Client: The target is holo-[acyl-carrier-protein] synthase from Actinomycetes: MVGLGTDLVEIAGFAEQLHTPGTAFSEVFTSAERRAAQRKAAQSGCVEQHLAARWSVKESFIKAWSAALFGRENPVSAEKLRWQDIEVVADQWGRPSLILHEPLASIVQRSIAEVLGERFPSLVTARRGAPSCVQWHVSMSHDGAYATATVIAEVSGK

The starting minibinder is: NTVRVTELSSDAGFGKYVVDLDFKGKSYKSWVYAWGSPGSSSSSFALSFPIRREAFASEADYEEAKRLVREAVAEVRRQ

Predicted structure:
Amino acid sequence: MVGLGTDLVEIAGFAEQLHTPGTAFSEVFTSAERRAAQRKAAQSGCVEQHLAARWSVKESFIKAWSAALFGRENPVSAEKLRWQDIEVVADQWGRPSLILHEPLASIVQRSIAEVLGERFPSLVTARRGAPSCVQWHVSMSHDGAYATATVIAEVSGK
Amino acid sequence: NTVRVTELSSDAGFGKYVVDLDFKGKSYKSWVYAWGSPGSSSSSFALSFPIRREAFASEADYEEAKRLVREAVAEVRRQ
Repeated sequence: MVGLGTDLVEIAGFAEQLHTPGTAFSEVFTSAERRAAQRKAAQSGCVEQHLAARWSVKESFIKAWSAALFGRENPVSAEKLRWQDIEVVADQWGRPSLILHEPLASIVQRSIAEVLGERFPSLVTARRGAPSCVQWHVSMSHDGAYATATVIAEVSGK
Repeated sequence: NTVRVTELSSDAGFGKYVVDLDFKGKSYKSWVYAWGSPGSSSSSFALSFPIRREAFASEADYEEAKRLVREAVAEVRRQ
């Protein structure tokens, strides 16, 4: 484990942000993410809690990535980040996962690999010619007034 | 014109703020995200400004609003 991020989102504040006139905030979601939240809202009656949970995953991802870069500047400025490149998906049983889209996916992998090469040079040297692969683990939930998520960055040694 | 910044969280180098902007008689409120250090490298400091360009009367107004918010958030982050 090379990074851990967690976040807590107040659903009412998130909903207020989504509905603020002039906001681009809803553009952080892909159409697939919006459709998934709408499907869940058919039972729950509230689309905002499902979107808030997905937003908390995106924030938790940034925190986990930032933690993995300890001592280094983030290579993507907040102004240039496309939040849609951090896509929350779920399987048929509702288990969440992340898909990172290009160019973000490659930038994230390279940035973490560079830090690992500096901090653990014997690990990278022993894996000569084998690419480092960062795997992302996601859990998300909402209950009452809050949505939360945890994201873990894991590097495969083998 | 005025900018009020309320910090919601700041951890792992990632800052989340509520910004209240009064600009040319119009009020805006938005979450804003920032990372990087305004004092260590200007090229590495950046902030997400999730208000559409179309919410402003001109490109010049939009760029000035972004500048004011960036400056106010940078001041909070330097403390």

Consultant: All structures and binding effects here are computed estimates, untested by experiment.

Client: Where does W35Y+L47M+R70H land relative to the start?

Consultant: On par, by prediction, so the start stays. Binder loop residue W35 lies against target I62, N74 and V76 through A78, hydrogen-bonding to the V76 backbone. Tyrosine keeps only N74, while M47 and H70 remain peripheral. The contacts don't explain why that loss costs so little.

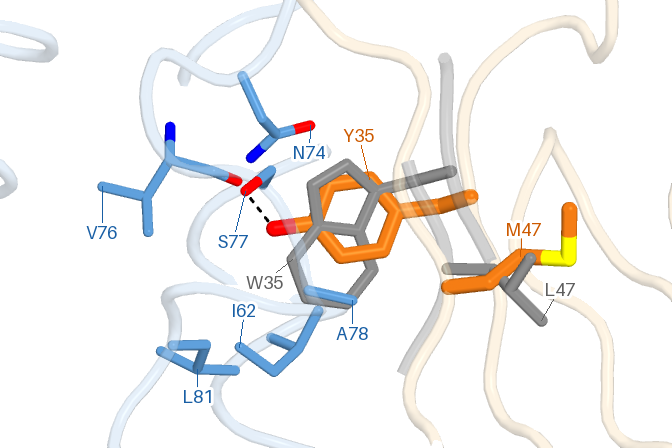
W35Y and L47M near target I62, N74 and A78, with old side chains gray, new ones orange and target residues blue. The close-ups each come from a single predicted structure, whose polar contacts are dashed; the description keeps to bonds found in a majority of the models.

Client: After A12L+Y33L+W35V, is binding more or less avid?

Consultant: Less avid, the models suggest, with no reliable placement. Previously, binder A12 bonded through its backbone to target S66, and strand residue Y33 to target W55 and E59. Shrinking two aromatics may remove too much packing, but no swap is isolated.

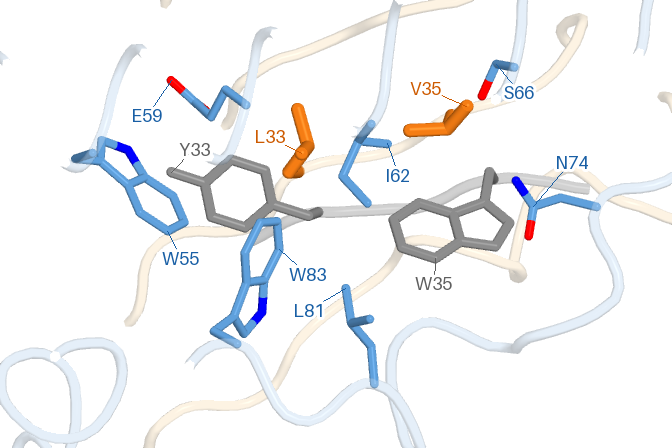
W35V and Y33L near target W55, E59, I62 and W83.

Client: Explain what S30N+S48P+P50Q does.

Consultant: It impairs predicted binding and leaves the pose uncertain. Binder S30 only grazed target Q17, but S48 rested on target A78 and the P50 backbone bonded to target T23 and A24. Moving a proline could reshape that loop.

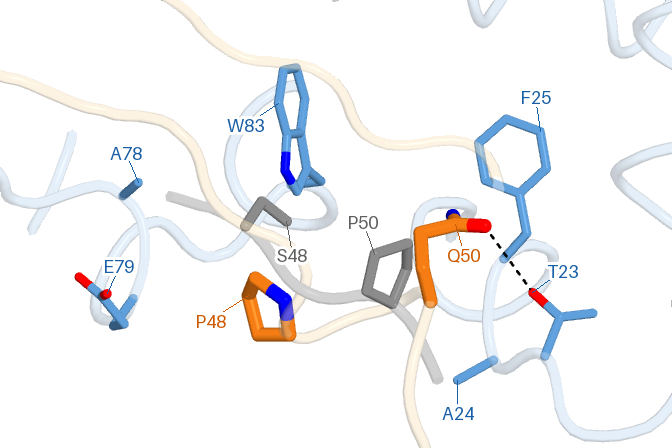
P50Q and S48P near target T23, A24 and A78.

Client: Assume D11Y+W35Y+S41T goes in. Is binding predicted to drop?

Consultant: Yes, and no dependable pose emerges. Binder S41 had no stable contact, and W35Y was tolerated earlier in different company. Suspicion falls on losing the salt bridge from binder D11 to target K63.

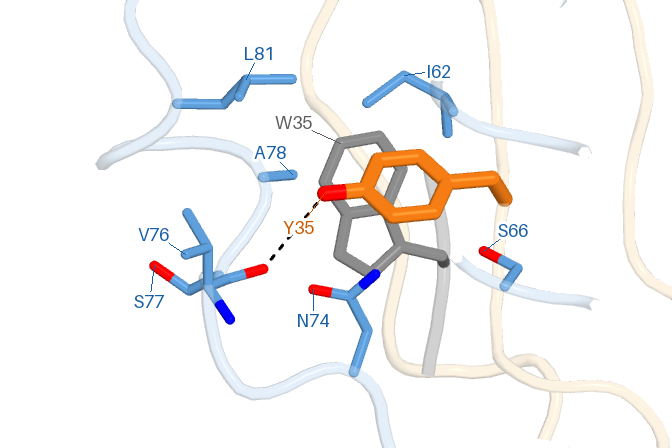
W35Y amid target I62, N74, V76 and A78.

Client: Where does D11F+K16T+K66R land?

Consultant: Far below the start in the predictions, without a trustworthy pose. Binder D11, K16 and K66 formed salt bridges with target K63, E59 and E79, respectively. Arginine preserves its position's charge, so neutralizing the other two is the likelier problem.

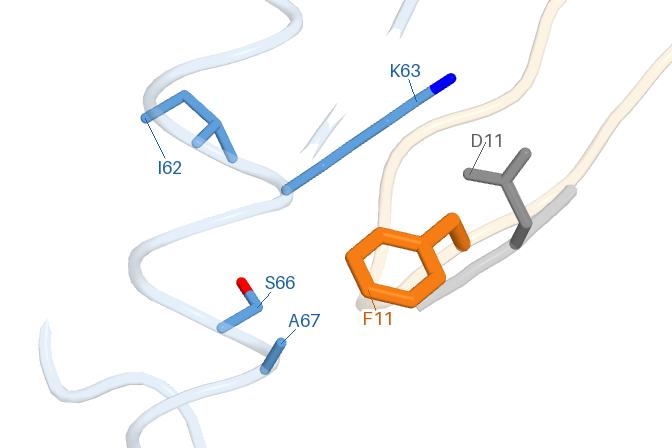
D11F beside target I62, K63 and S66.

Client: Does A12N+S30Q+R52Y bind more or less avidly?

Consultant: Apparently neither; modeled binding looks unchanged, and the start stays. Binder N12 adds contact with target K63, and Q30 bonds to target T23. Binder Y52 replaces a salt bridge to target E27 with a hydrogen bond and packing. Gains and losses may cancel.

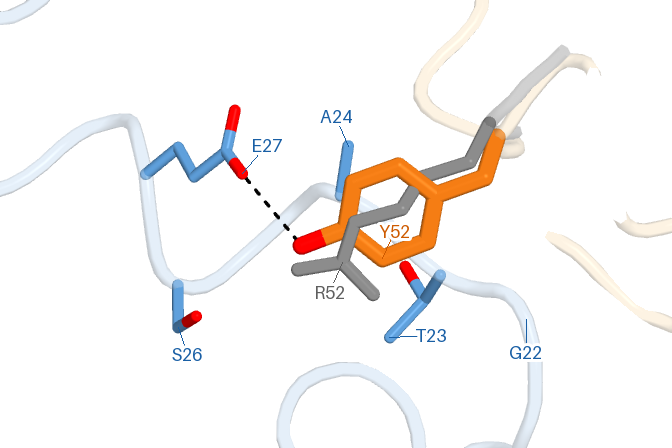
R52Y beside target G22, T23, A24 and E27.

Client: What does K16H+K29T+W35H do?

Consultant: It severely impairs predicted binding, and the new contacts are uncertain. The binder's lysines paired with target E59 and E16. Threonine and mostly neutral histidine probably cannot replace those charges, while H35 offers less surface than tryptophan.

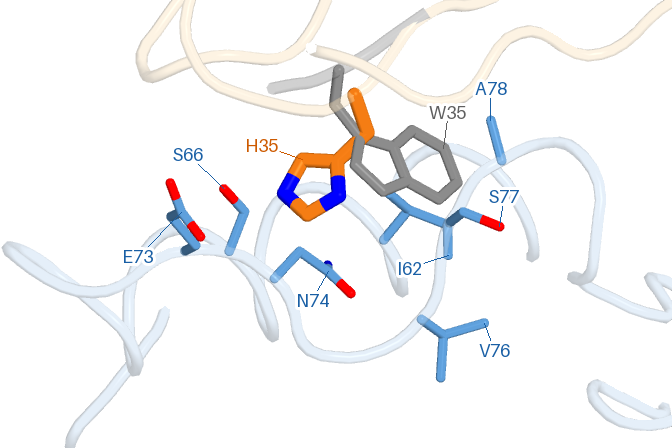
W35H, laid onto the earlier pose, near target I62, N74 and V76.

Client: With P50F, is binding predicted to drop?

Consultant: No, it's predicted to rise, making this the best design so far. The binder loop keeps its backbone bonds to target T23 and A24, while the new ring reaches target F25, V28 and W83. Covering that hydrophobic patch plausibly outweighs contacts lost elsewhere, including the bond to target S66.

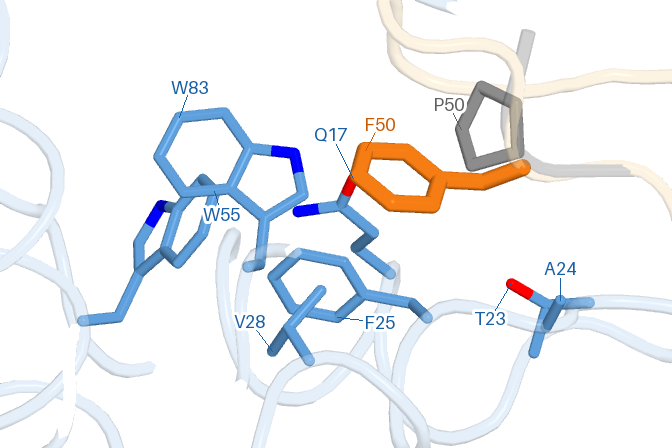
P50F among target T23, A24, F25, V28 and W83.

Client: Where does adding D11I+W31A+R52Y land against that design?

Consultant: Below it, by prediction. The salt bridges to target K63 and E27 disappear. Binder strand residue W31 covered target G13, F14 and Q17, whereas little alanine reaches only Q17. Any of these losses could contribute.

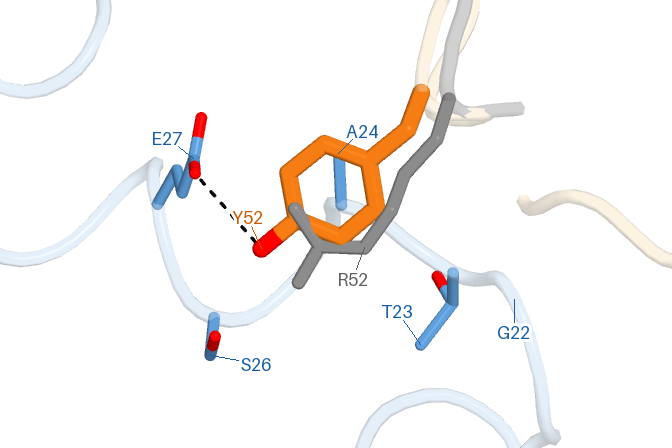
R52Y near target T23, A24 and E27.

Client: After E7L+S40A+F45K, is binding more or less avid?

Consultant: More avid, the models suggest, so all three swaps carry forward. Neither strand residue L7 nor loop residues A40 and K45 steadily contact the target, and before, only S40 brushed target E73. Binder Y33 gains contact with target W83, but the cause remains unclear.

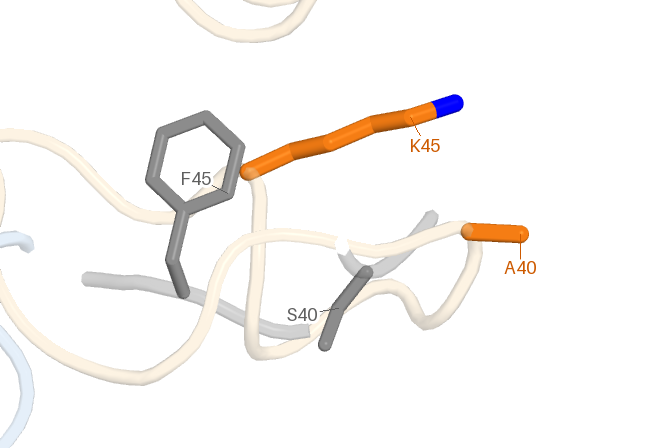
S40A and F45K, with the old binder laid onto the new pose and no target residue close enough to draw.

Client: Explain the effect of W31S+A34F+R52N.

Consultant: It greatly weakens predicted binding. Binder S31 hydrogen-bonds to target Q17 but gives up tryptophan's broad packing, including on target F14, F25 and W55. Binder N52 loses the bridge to target E27, and F34 finds no lasting partner. I suspect the missing tryptophan, though this step cannot separate them.

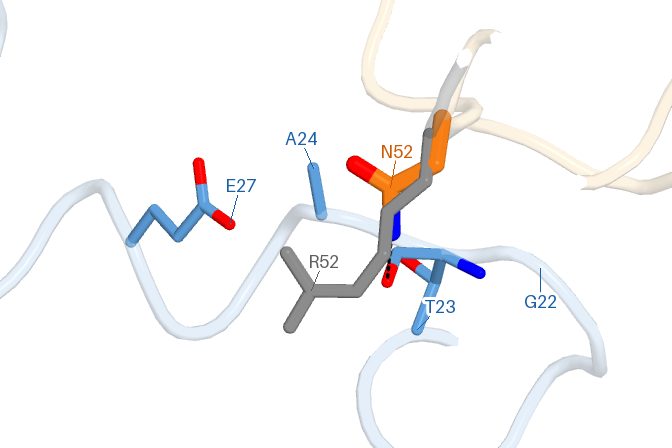
R52N near target G22, T23, A24 and E27.

Client: Suppose F14V+Y33Q+R70Y goes in. Is a drop predicted?

Consultant: Yes. Binder strand residue F14 spanned target E59, I62 and K63; valine reaches only K63. Binder Q33 retains just packing on target W55, and helix residue Y70 loses arginine's salt bridge to target E79. Both reduced surface and lost charge may matter.

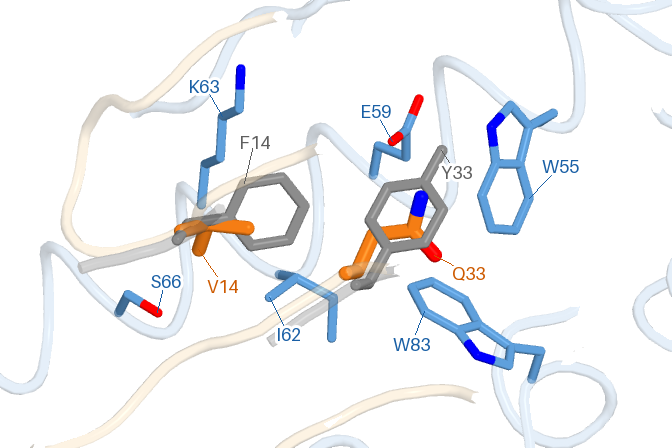
Y33Q and F14V near target W55, E59, I62 and K63.

Client: Where does A55T land relative to the best design so far?

Consultant: Level in the predictions, so it isn't kept. In this binder loop, threonine rests against target G22, which alanine only skimmed. That small addition seems to bring little.

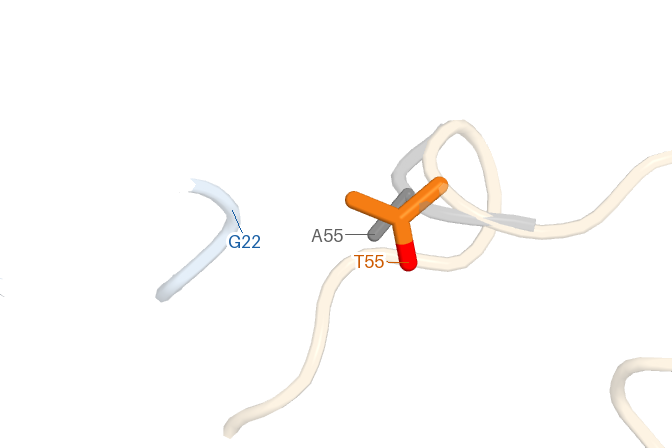
A55T beside target G22.

Client: Does W35L bind more or less avidly?

Consultant: Far less avidly, as modeled. Tryptophan spanned target I62, N74, S77, A78, L81 and W83, and bonded to the V76 backbone. Leucine touches only A78, and its side chain cannot donate a hydrogen bond. This lone swap suggests that hydrophobicity is insufficient here; a large ring with a polar group would also fit tyrosine's earlier tolerance.

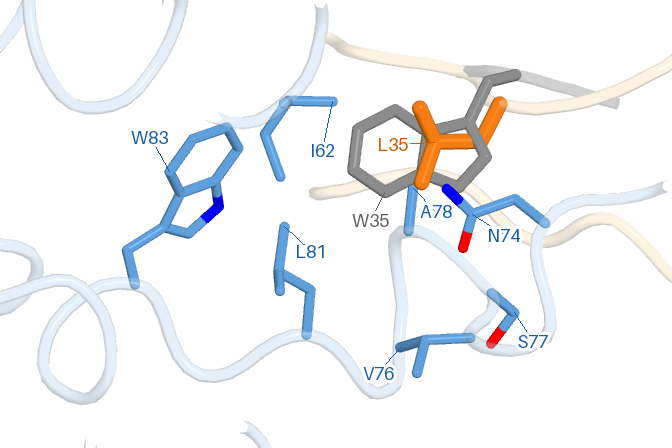
W35L amid target I62, V76, A78, L81 and W83.

Client: What does Y33L+S37P+R52S do to binding?

Consultant: It enhances predicted binding and becomes the best design so far. Binder L33 keeps packing on target W55 and W83 without tyrosine's hydrogen bonds. Loop residue P37 settles against target E73, which serine scarcely reached, and S52 keeps only the backbone bond to target G22. Proline may steady the loop, but the credit belongs to the set, which succeeds despite losing the bridge to target E27.

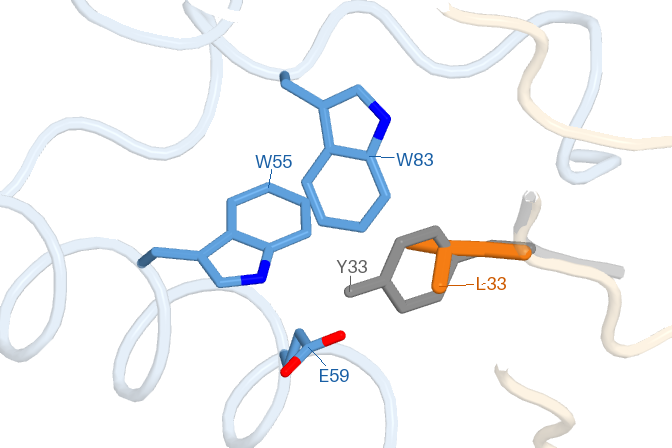
Y33L near target W55, E59 and W83.

Client: Assume W35Q is added. Is binding predicted to fall?

Consultant: Yes, sharply. Glutamine bonds to the target's A78 backbone but loses all of tryptophan's packing, and binder F14 loses contact with target E59 and K63. A hydrogen bond alone apparently cannot replace the ring.

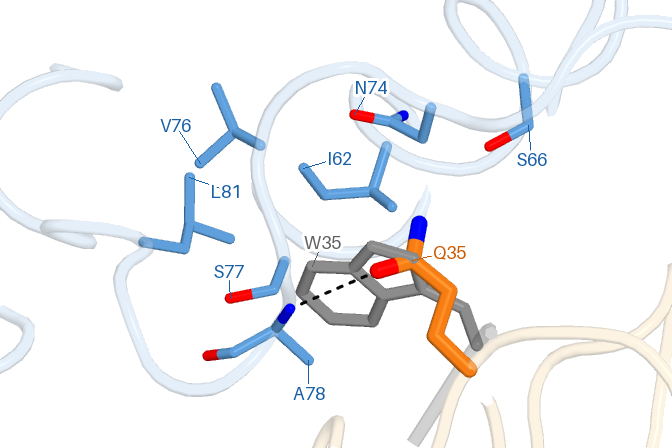
W35Q near target I62, N74, V76 and A78.

Client: Where does S30P+K45F+A55T land?

Consultant: Far below the best design so far, by prediction. The swapped residues' contacts hardly change, though binder K29 loses its salt bridge to target E16. A55T was neutral alone, so proline may distort the strand between binder K29 and W31, or restoring F45 may undo an earlier benefit.

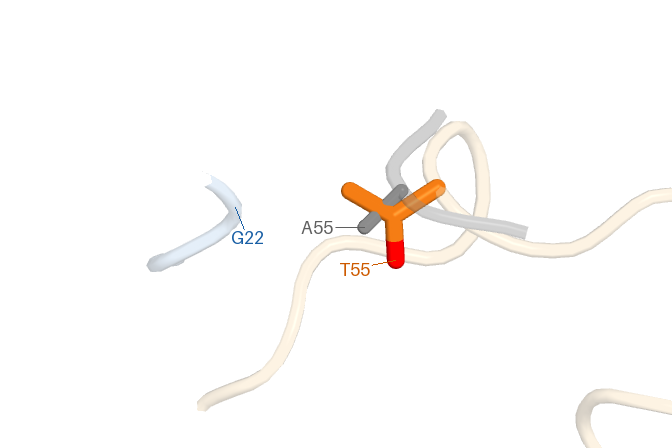
A55T next to target G22.

Client: Which design is best overall?

Consultant: The one carrying E7L+Y33L+S37P+S40A+F45K+P50F+R52S. It is predicted to bind far better than the start, with a confidently modeled interface: NTVRVTLLSSDAGFGKYVVDLDFKGKSYKSWVLAWGPPGASSSSKALSFFISREAFASEADYEEAKRLVREAVAEVRRQ

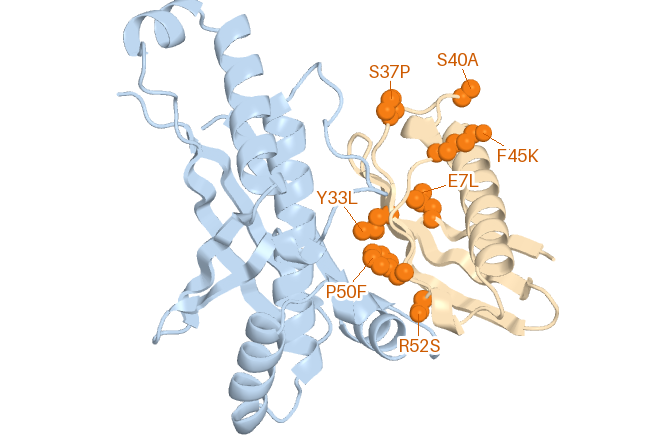
The final complex, with the target pale blue, the binder pale orange and side chains that differ from the start as orange spheres.

Client: What does this target want from a binder?

Consultant: The predictions favor broad aromatic packing. Single swaps give the clearest support to binder W35, against target I62 and the stretch from N74 to W83, and F50, against target F25, V28 and W83. Combined swaps suggest keeping binder W31 and F14 large too, while leucine can suffice at 33.

Around that core, they favor complementary charges: binder D11, K16, K29 and R70 facing target K63, E59, E16 and E79, respectively, though none is tested alone. Binder position 52 can be small and still bond through its backbone, and proline suits loop position 37. Avoid small or nonaromatic residues at 35, stripping several salt bridges together and, more tentatively, proline in the strand carrying W31.